# Mutating a minibinder against a DUF4124 domain-containing protein

The target is a DUF4124 domain-containing protein from *Rhodoferax* sp.

Target sequence: MRLFVHFAVAGLLAALSSHAAAQLYKCKDGRGEMVFSDMPCARAGKLGEPRRTNLPAAAQVGDGKLTQSAVTKVIQHAAALVVRSDHQAQCALAAPDLSFTATDQSSAPPLVVSGGRSELCALQRDAARALEANKGRASPKLDKLTISLNADSSQASAKYDIITTITQQGRAVMVQRCAREDQFGVYGRQILYSRVSSTCRTAEI

Starting binder sequence: MSDDDQPDPIAFRLLPLFRRMARRYLRRSGNREEAEEAIREFQEFMLRVIRLARRNSRGGGSLRRLERRLERLLRE

The predicted pose of the binder on its target:
Amino acid sequence: MRLFVHFAVAGLLAALSSHAAAQLYKCKDGRGEMVFSDMPCARAGKLGEPRRTNLPAAAQVGDGKLTQSAVTKVIQHAAALVVRSDHQAQCALAAPDLSFTATDQSSAPPLVVSGGRSELCALQRDAARALEANKGRASPKLDKLTISLNADSSQASAKYDIITTITQQGRAVMVQRCAREDQFGVYGRQILYSRVSSTCRTAEI
Amino acid sequence: MSDDDQPDPIAFRLLPLFRRMARRYLRRSGNREEAEEAIREFQEFMLRVIRLARRNSRGGGSLRRLERRLERLLRE
Repeated sequence: MRLFVHFAVAGLLAALSSHAAAQLYKCKDGRGEMVFSDMPCARAGKLGEPRRTNLPAAAQVGDGKLTQSAVTKVIQHAAALVVRSDHQAQCALAAPDLSFTATDQSSAPPLVVSGGRSELCALQRDAARALEANKGRASPKLDKLTISLNADSSQASAKYDIITTITQQGRAVMVQRCAREDQFGVYGRQILYSRVSSTCRTAEI
Repeated sequence: MSDDDQPDPIAFRLLPLFRRMARRYLRRSGNREEAEEAIREFQEFMLRVIRLARRNSRGGGSLRRLERRLERLLRE
């Protein structure tokens, strides 16, 4: 195990994340136009004042049916919560019956962590505290998102890769790549994660 | 028998790495209490991960040793 965030927990935080590039930072360029960047404006823009982007709201359903768009919005919302290290809001996206499995393939043998909602939420809280105390930020980026709905649109599956850069005081120190296979259901009017499966590799920079 | 005898070199590398990171943070901030808290929060996170990983593993001697090491460090 090469790094302390080598465990899939950084992947679990990032794995609740979304398409990062256009939605993480809202910057002004030299013409006064708004652009979106996946990094702080000092690295991405020339003249933009850094400011936080509007976070996507958690998607809800009115008739108990999922859509690809609604599931995509939940994934994007989860990523925004990772960027903010908002572990309580992250925990709120986990269904009461959630199960998760996270595998760290950078270990020999691979390290496997699994559990239910309470274990996932405790990991999210501890990771948020560790990041905050170390002045760390997680910046997730989604790739290869594919969403499938079951026949009555009551359940969804999402397969995607997530690439999370960890910075410490503005310096990139680590990159984690995770393959995600998640399941979603409708709980009341909310779309929640019912199963999370994450397989990750991590590299120091 | 052999399950408990294998050392985990990753466990011993991680602790010096975190101490180096905390020293770097201390040099930049000058705040010893913040640097010590940064190490402690990471050690607590690692302990939770190791405990959950041990629930999935039979005879994980190296994970058991790492858990004991982290528990001792968090008491100090």

Every structure and binding outcome described here is a computational prediction, not a measurement.

## Variant 1: F42S

F42S is expected to enhance affinity. In the binder's second helix, F42 only grazes target A130 and N134, whereas serine forms a hydrogen bond with N134. The binder also repositions, bringing its L14 against target H6 and its M21 against target F7 and N134. A small polar side chain probably suits the neighboring amide better than a bulky ring does. This variant becomes the parent sequence.

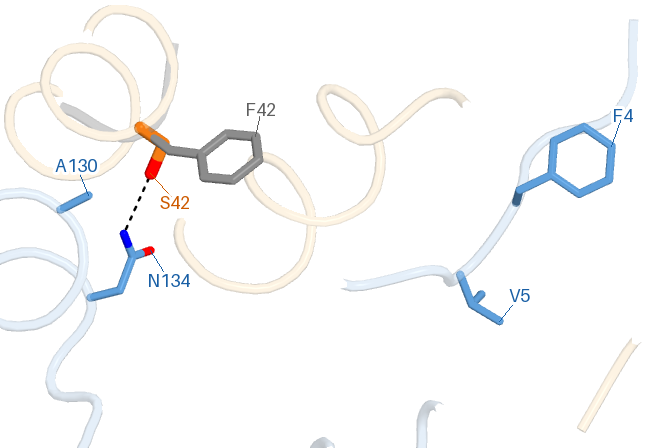
F42S near target A130 and N134, with the old side chain in gray, the new one in orange and target residues in blue. Throughout, dashed lines are the polar contacts of just the one model drawn; only those that persist from model to model count as bonds in the text.

## Variant 2: L14R

L14R leaves predicted affinity about the same. Leucine in the first helix rests against target H6, while arginine only brushes target M1. As the binder moves, its M21 loses target F7, but its M46 and I50 reach target F4 and its F45 reaches target A8. These changes may offset one another. The parent sequence is kept.

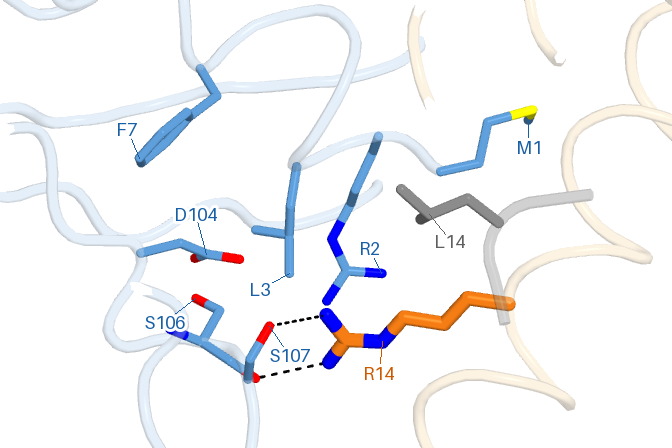
L14R with target M1, R2, L3 and F7.

## Variant 3: A11F, S42M and L52M

Together, A11F, S42M and L52M are expected to reduce affinity. The new phenylalanine in the first helix reaches target S107 and L111, and M52 keeps leucine's partners, target V113, E119 and L123. However, M42 trades the hydrogen bond to target N134 for contact with target F7. The binder's M21 also loses target N134 and Q168, and its Y25 loses target Q169. These losses may outweigh the added nonpolar contact, though no single mutation can be blamed. All three are discarded.

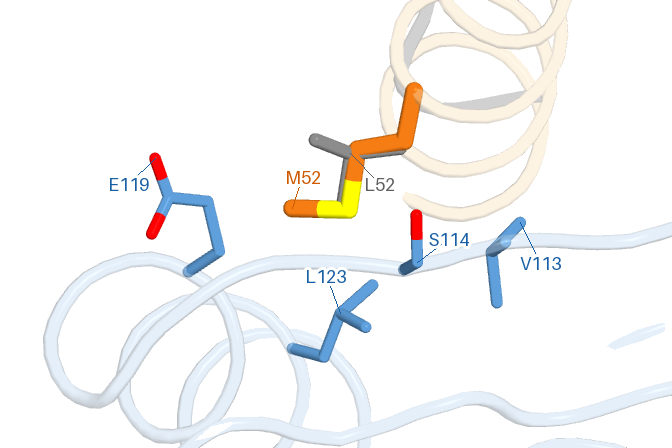
L52M with target V113, S114, E119 and L123.

## Variant 4: Q6G, P16R and L17I

The variant with Q6G, P16R and L17I comes out ahead in the prediction. Neither loop position 6 nor first-helix position 16 holds a steady target contact before or after. Position 17 moves from target F7 to E204, while binder F45 gains target L12 and binder L14 leaves target H6. Removing a proline could regularize the first helix, but the mutations' contributions cannot be separated. All three enter the parent sequence.

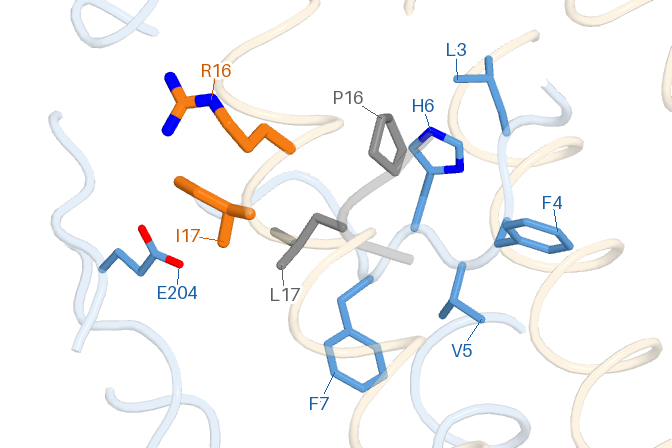
L17I and P16R with target residues including F7 and E204.

## Variant 5: R19F and E76M

R19F with E76M makes no appreciable difference to predicted binding. Position 19, in the first helix, and position 76, at the C-terminus, have no lasting target contact in either form, so the added nonpolar surface finds no partner. Binder F45 and V49 move off target L12 without evident cost. Neither mutation is retained.

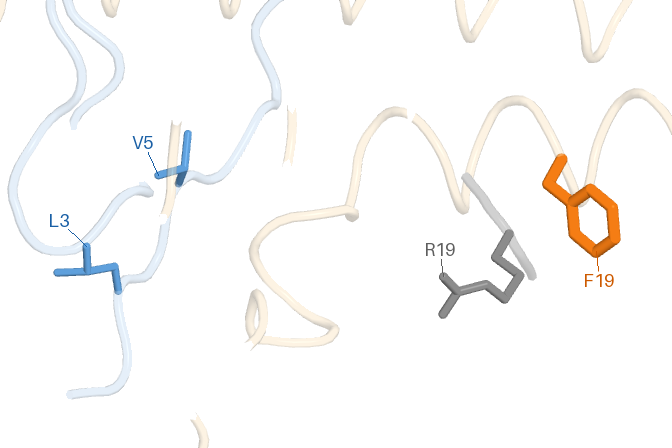
R19F with target L3 and V5.

## Variant 6: R28E

R28E comes out level with the parent sequence in the prediction. This first-helix arginine lies at the fringe of target R171. Reversing its charge might seem attractive, but glutamate makes only glancing contact with target Q169 and R171. The parent sequence stays as it is.

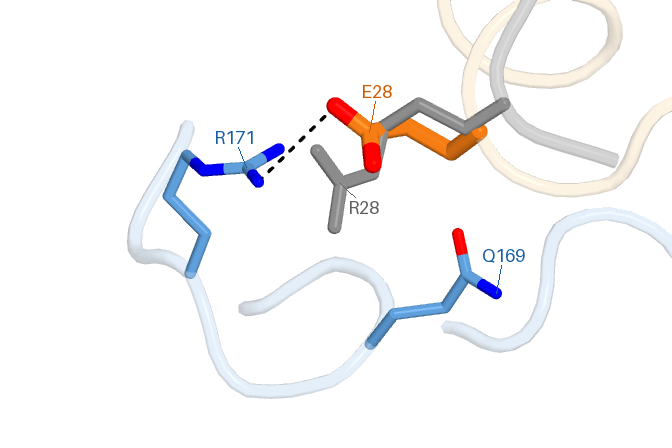
R28E with target Q169 and R171.

## Variant 7: Y25L and E41A

The variant carrying Y25L and E41A is expected to be a stronger binder. In the first helix, leucine keeps tyrosine's contact with target K135 but gives up Q169. In the second, alanine keeps target A130 but gives up R129 and A133. The binder resettles, with its E34 forming a salt bridge to target K135 and its F45 and V49 leaving target L12. Smaller side chains may permit a better fit, although neither mutation is tested alone. Both join the parent sequence.

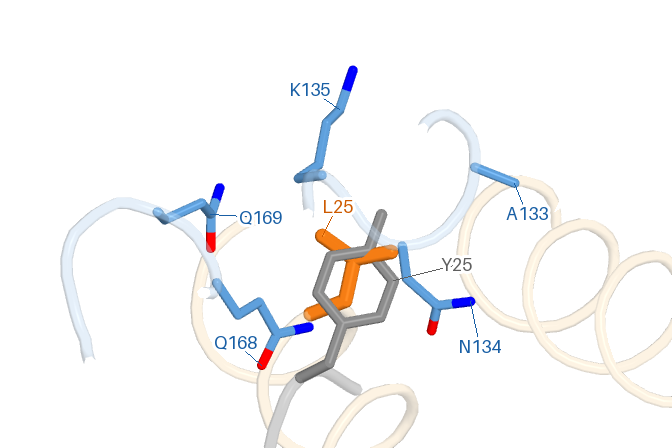
Y25L with target N134, K135, Q168 and Q169.

## Variant 8: F45Y

F45Y has little effect on predicted affinity. Phenylalanine in the second helix lies against target F4, V5, L123, D126 and A127. Tyrosine keeps the last three and hydrogen-bonds to the backbone of target A10. Elsewhere, binder M21 loses target V173, and binder R13 nears the similarly charged target R2. The site appears to accept either ring, and phenylalanine stays.

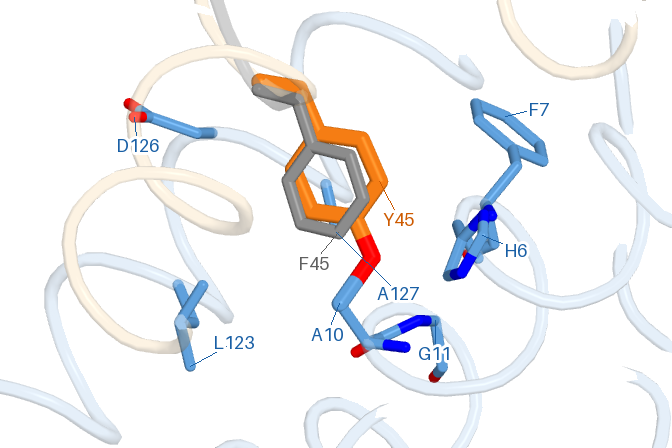
F45Y with target A10, L123, D126 and A127.

## Variant 9: R28E, F45Y and M46I

Combining R28E, F45Y and M46I is expected to leave affinity essentially unchanged. Position 28 swaps a hydrogen bond to target Q169 for light contact with Q169 and R171. Y45 lies against target A10, D126 and A127, and its neighbor at position 46 has no steady target partner as either residue. Binder M21 again loses target V173. None of the mutations is kept.

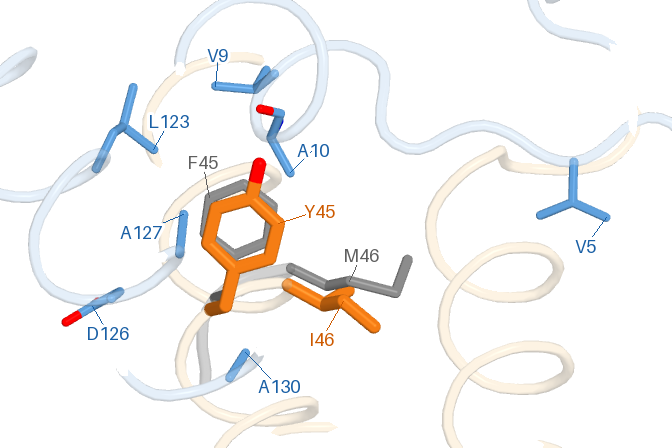
F45Y and M46I with target A10, L123, D126 and A127.

## Variant 10: R13L and A38L

With R13L and A38L, the design falls far behind in the prediction. First-helix position 13 loses only a marginal contact with target E204, and second-helix position 38 still meets target A133 and N134, so the contacts alone do not explain the drop. Leucine may be too large for the space alanine occupies, which would fit the binder's displacement, but R13L could also contribute. Both are rejected.

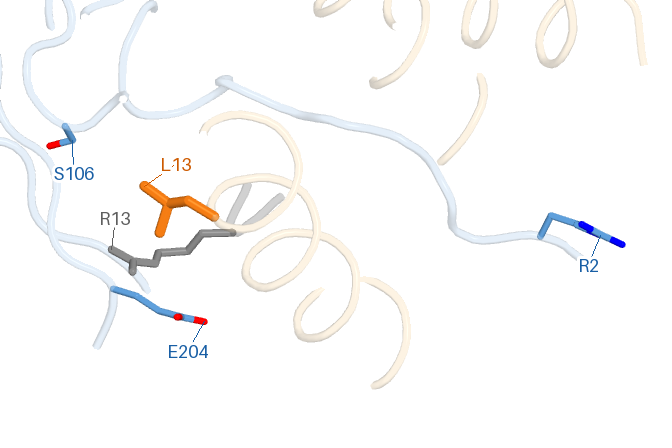
R13L with target R2, S106 and E204.

## Variant 11: M21L, F45L and R48Y

The combination of M21L, F45L and R48Y is expected to be a weaker binder. M21 contacts target N134, Q168 and V173 and makes a backbone hydrogen bond with Q168, whereas leucine merely skims target F4 and E204. L45 retains only target D126 and A127. Y48 still meets target A122 and L123 and avoids arginine's proximity to target R125, but it forfeits the salt bridge to D126. Binder I10 gains target A108 as binder R24 leaves target R171. Thinner contact along both helices plausibly explains the result, and the parent sequence stands.

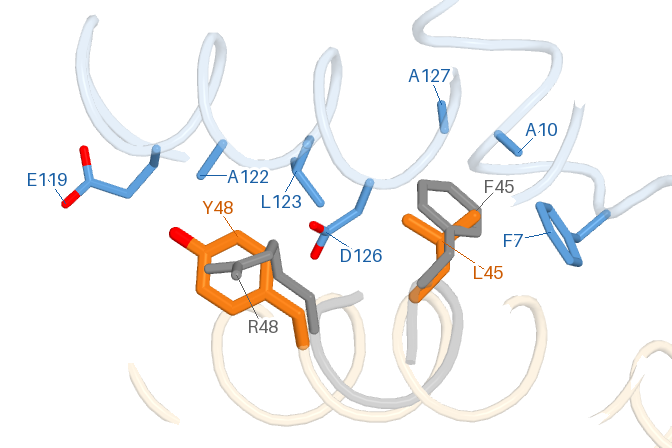
F45L and R48Y with target A122, L123, D126 and A127.

## Variant 12: F18A and F45Y

F18A with F45Y is expected to bind about as well as the parent sequence. In the first helix, F18 only brushes target N134, so alanine has little contact to lose. Y45 keeps target L123, D126 and A127, again suggesting that either aromatic residue serves. The pair is not carried forward.

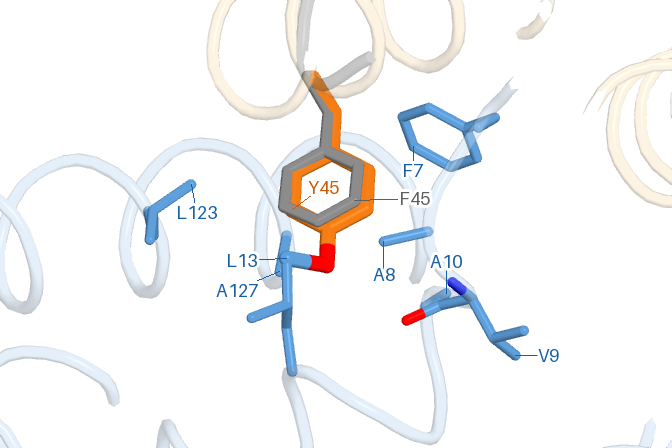
F45Y with target A10, L123 and A127.

## Variant 13: R40K

Predicted affinity holds steady with R40K. This second-helix position engages the target with neither side chain, and the mutation preserves its positive charge. Arginine is retained.

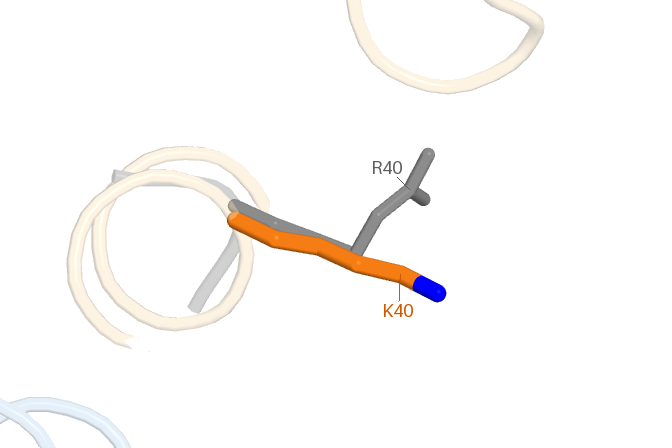
R40K, with no target residue close enough to be drawn.

## Variant 14: R24N

R24N neither gains nor loses ground in the prediction. In the first helix, R24 leans against target R171 despite their like charges. Asparagine removes that pairing and hydrogen-bonds to target Q168, perhaps exchanging one modest interaction for another. The parent sequence is unchanged.

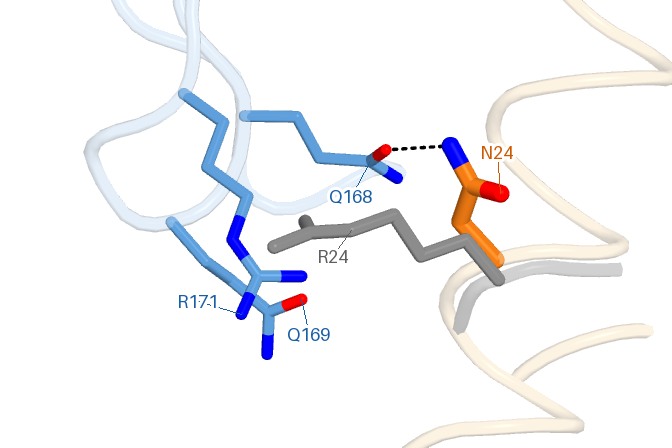
R24N with target Q168, Q169 and R171.

## Variant 15: R28E

Applied alone to the present parent sequence, R28E is expected to leave affinity much as it is. Glutamate now forms a salt bridge with target R171, replacing arginine's hydrogen bond to target Q169. Since position 28 makes little difference with or without this bridge, it is probably peripheral to the interface. The mutation is not adopted.

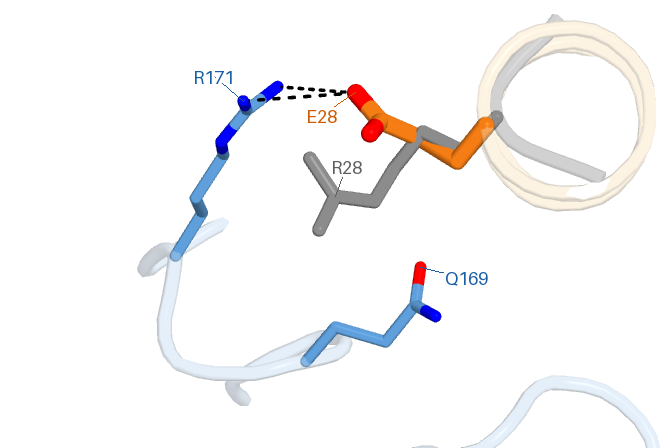
R28E beside target Q169 and R171.

## Variant 16: I10A and L14R

I10A together with L14R is expected to reduce affinity. Alanine loses isoleucine's contact with target S107. Arginine leaves leucine's partners, target M1, R2 and L3, and hydrogen-bonds to target S107 and the backbone of S106. Further along the first helix, I17 moves from target E204 to H6, R20 loses its salt bridge to E204, and M21 loses target N134. L14R alone is neutral in an earlier parent sequence, so the cost may come from I10A, the combination or the changed background. Neither mutation is kept.

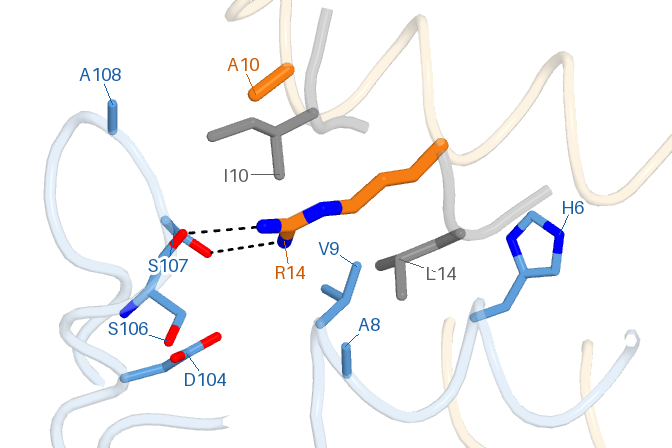
L14R and I10A with target S106, S107 and A108.

## Variant 17: D5A

D5A produces no real change in predicted binding. Position 5, in the binder's N-terminal loop, makes no stable target contact as either residue. Binder M21 loses target V173 without apparent penalty, and aspartate stays.

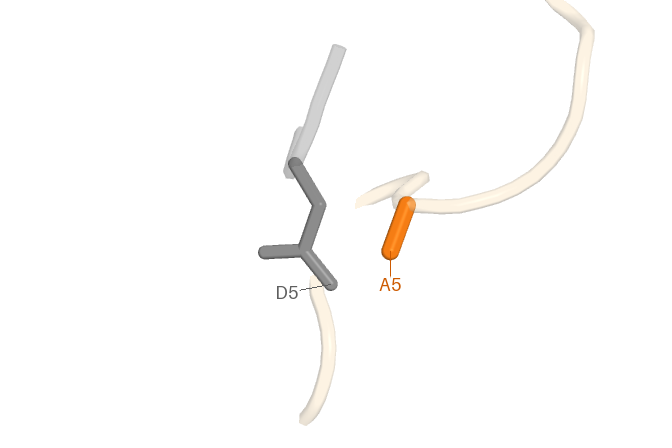
D5A, with the old binder laid onto the new pose and no target residue close enough to be drawn.

## The final design

Variant 7 is the best design overall, carrying Q6G, P16R, L17I, Y25L, E41A and F42S. It comes out far ahead of the starting binder in the prediction, and its interface is modelled with confidence.

Final binder sequence: MSDDDGPDPIAFRLLRIFRRMARRLLRRSGNREEAEEAIRASQEFMLRVIRLARRNSRGGGSLRRLERRLERLLRE

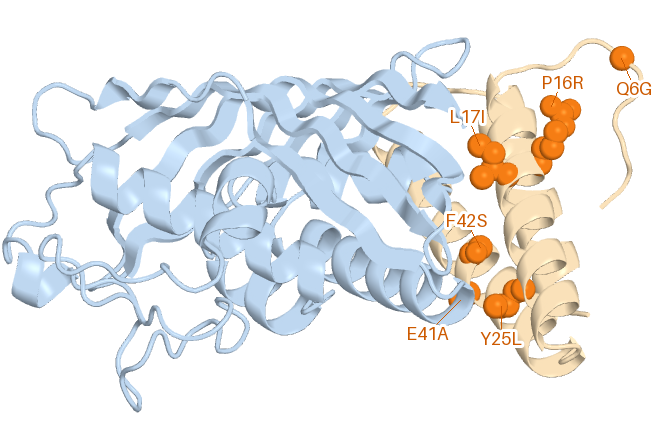
The whole final complex, with the target in pale blue, the binder in pale orange and side chains that differ from the start as orange spheres.

## What the predictions favor against this target

The predictions favor a second helix with small residues facing target A130, A133 and N134: alanine at binder positions 38 and 41, and a hydrogen-bonding serine at 42. Only the serine's benefit is isolated. An aromatic ring at 45, either phenylalanine or tyrosine, covers target D126 and A127, while binder V49, L52 and A53 meet nonpolar target F4, V113 and L111, respectively. Binder E34, R48 and R55 supply complementary charges for target K135, D126 and E119, and binder N56 hydrogen-bonds to target S114. Several of these positions are never varied, so their support is structural only.

On the first helix, the favored design places nonpolar residues at 10, 14, 17, 21 and 25, with M21 reaching target N134 and Q168, and pairs R20 with target E204. Mutations at binder positions 24 and 28, and most of those away from the target, offer no predicted gain.

The changes to avoid appear only in combinations: added bulk at binder positions 38 or 42, simultaneous replacement of M21, the ring at 45 and R48, and joint loss of I10 and L14. A new hydrogen bond or salt bridge is not by itself enough to enhance predicted affinity.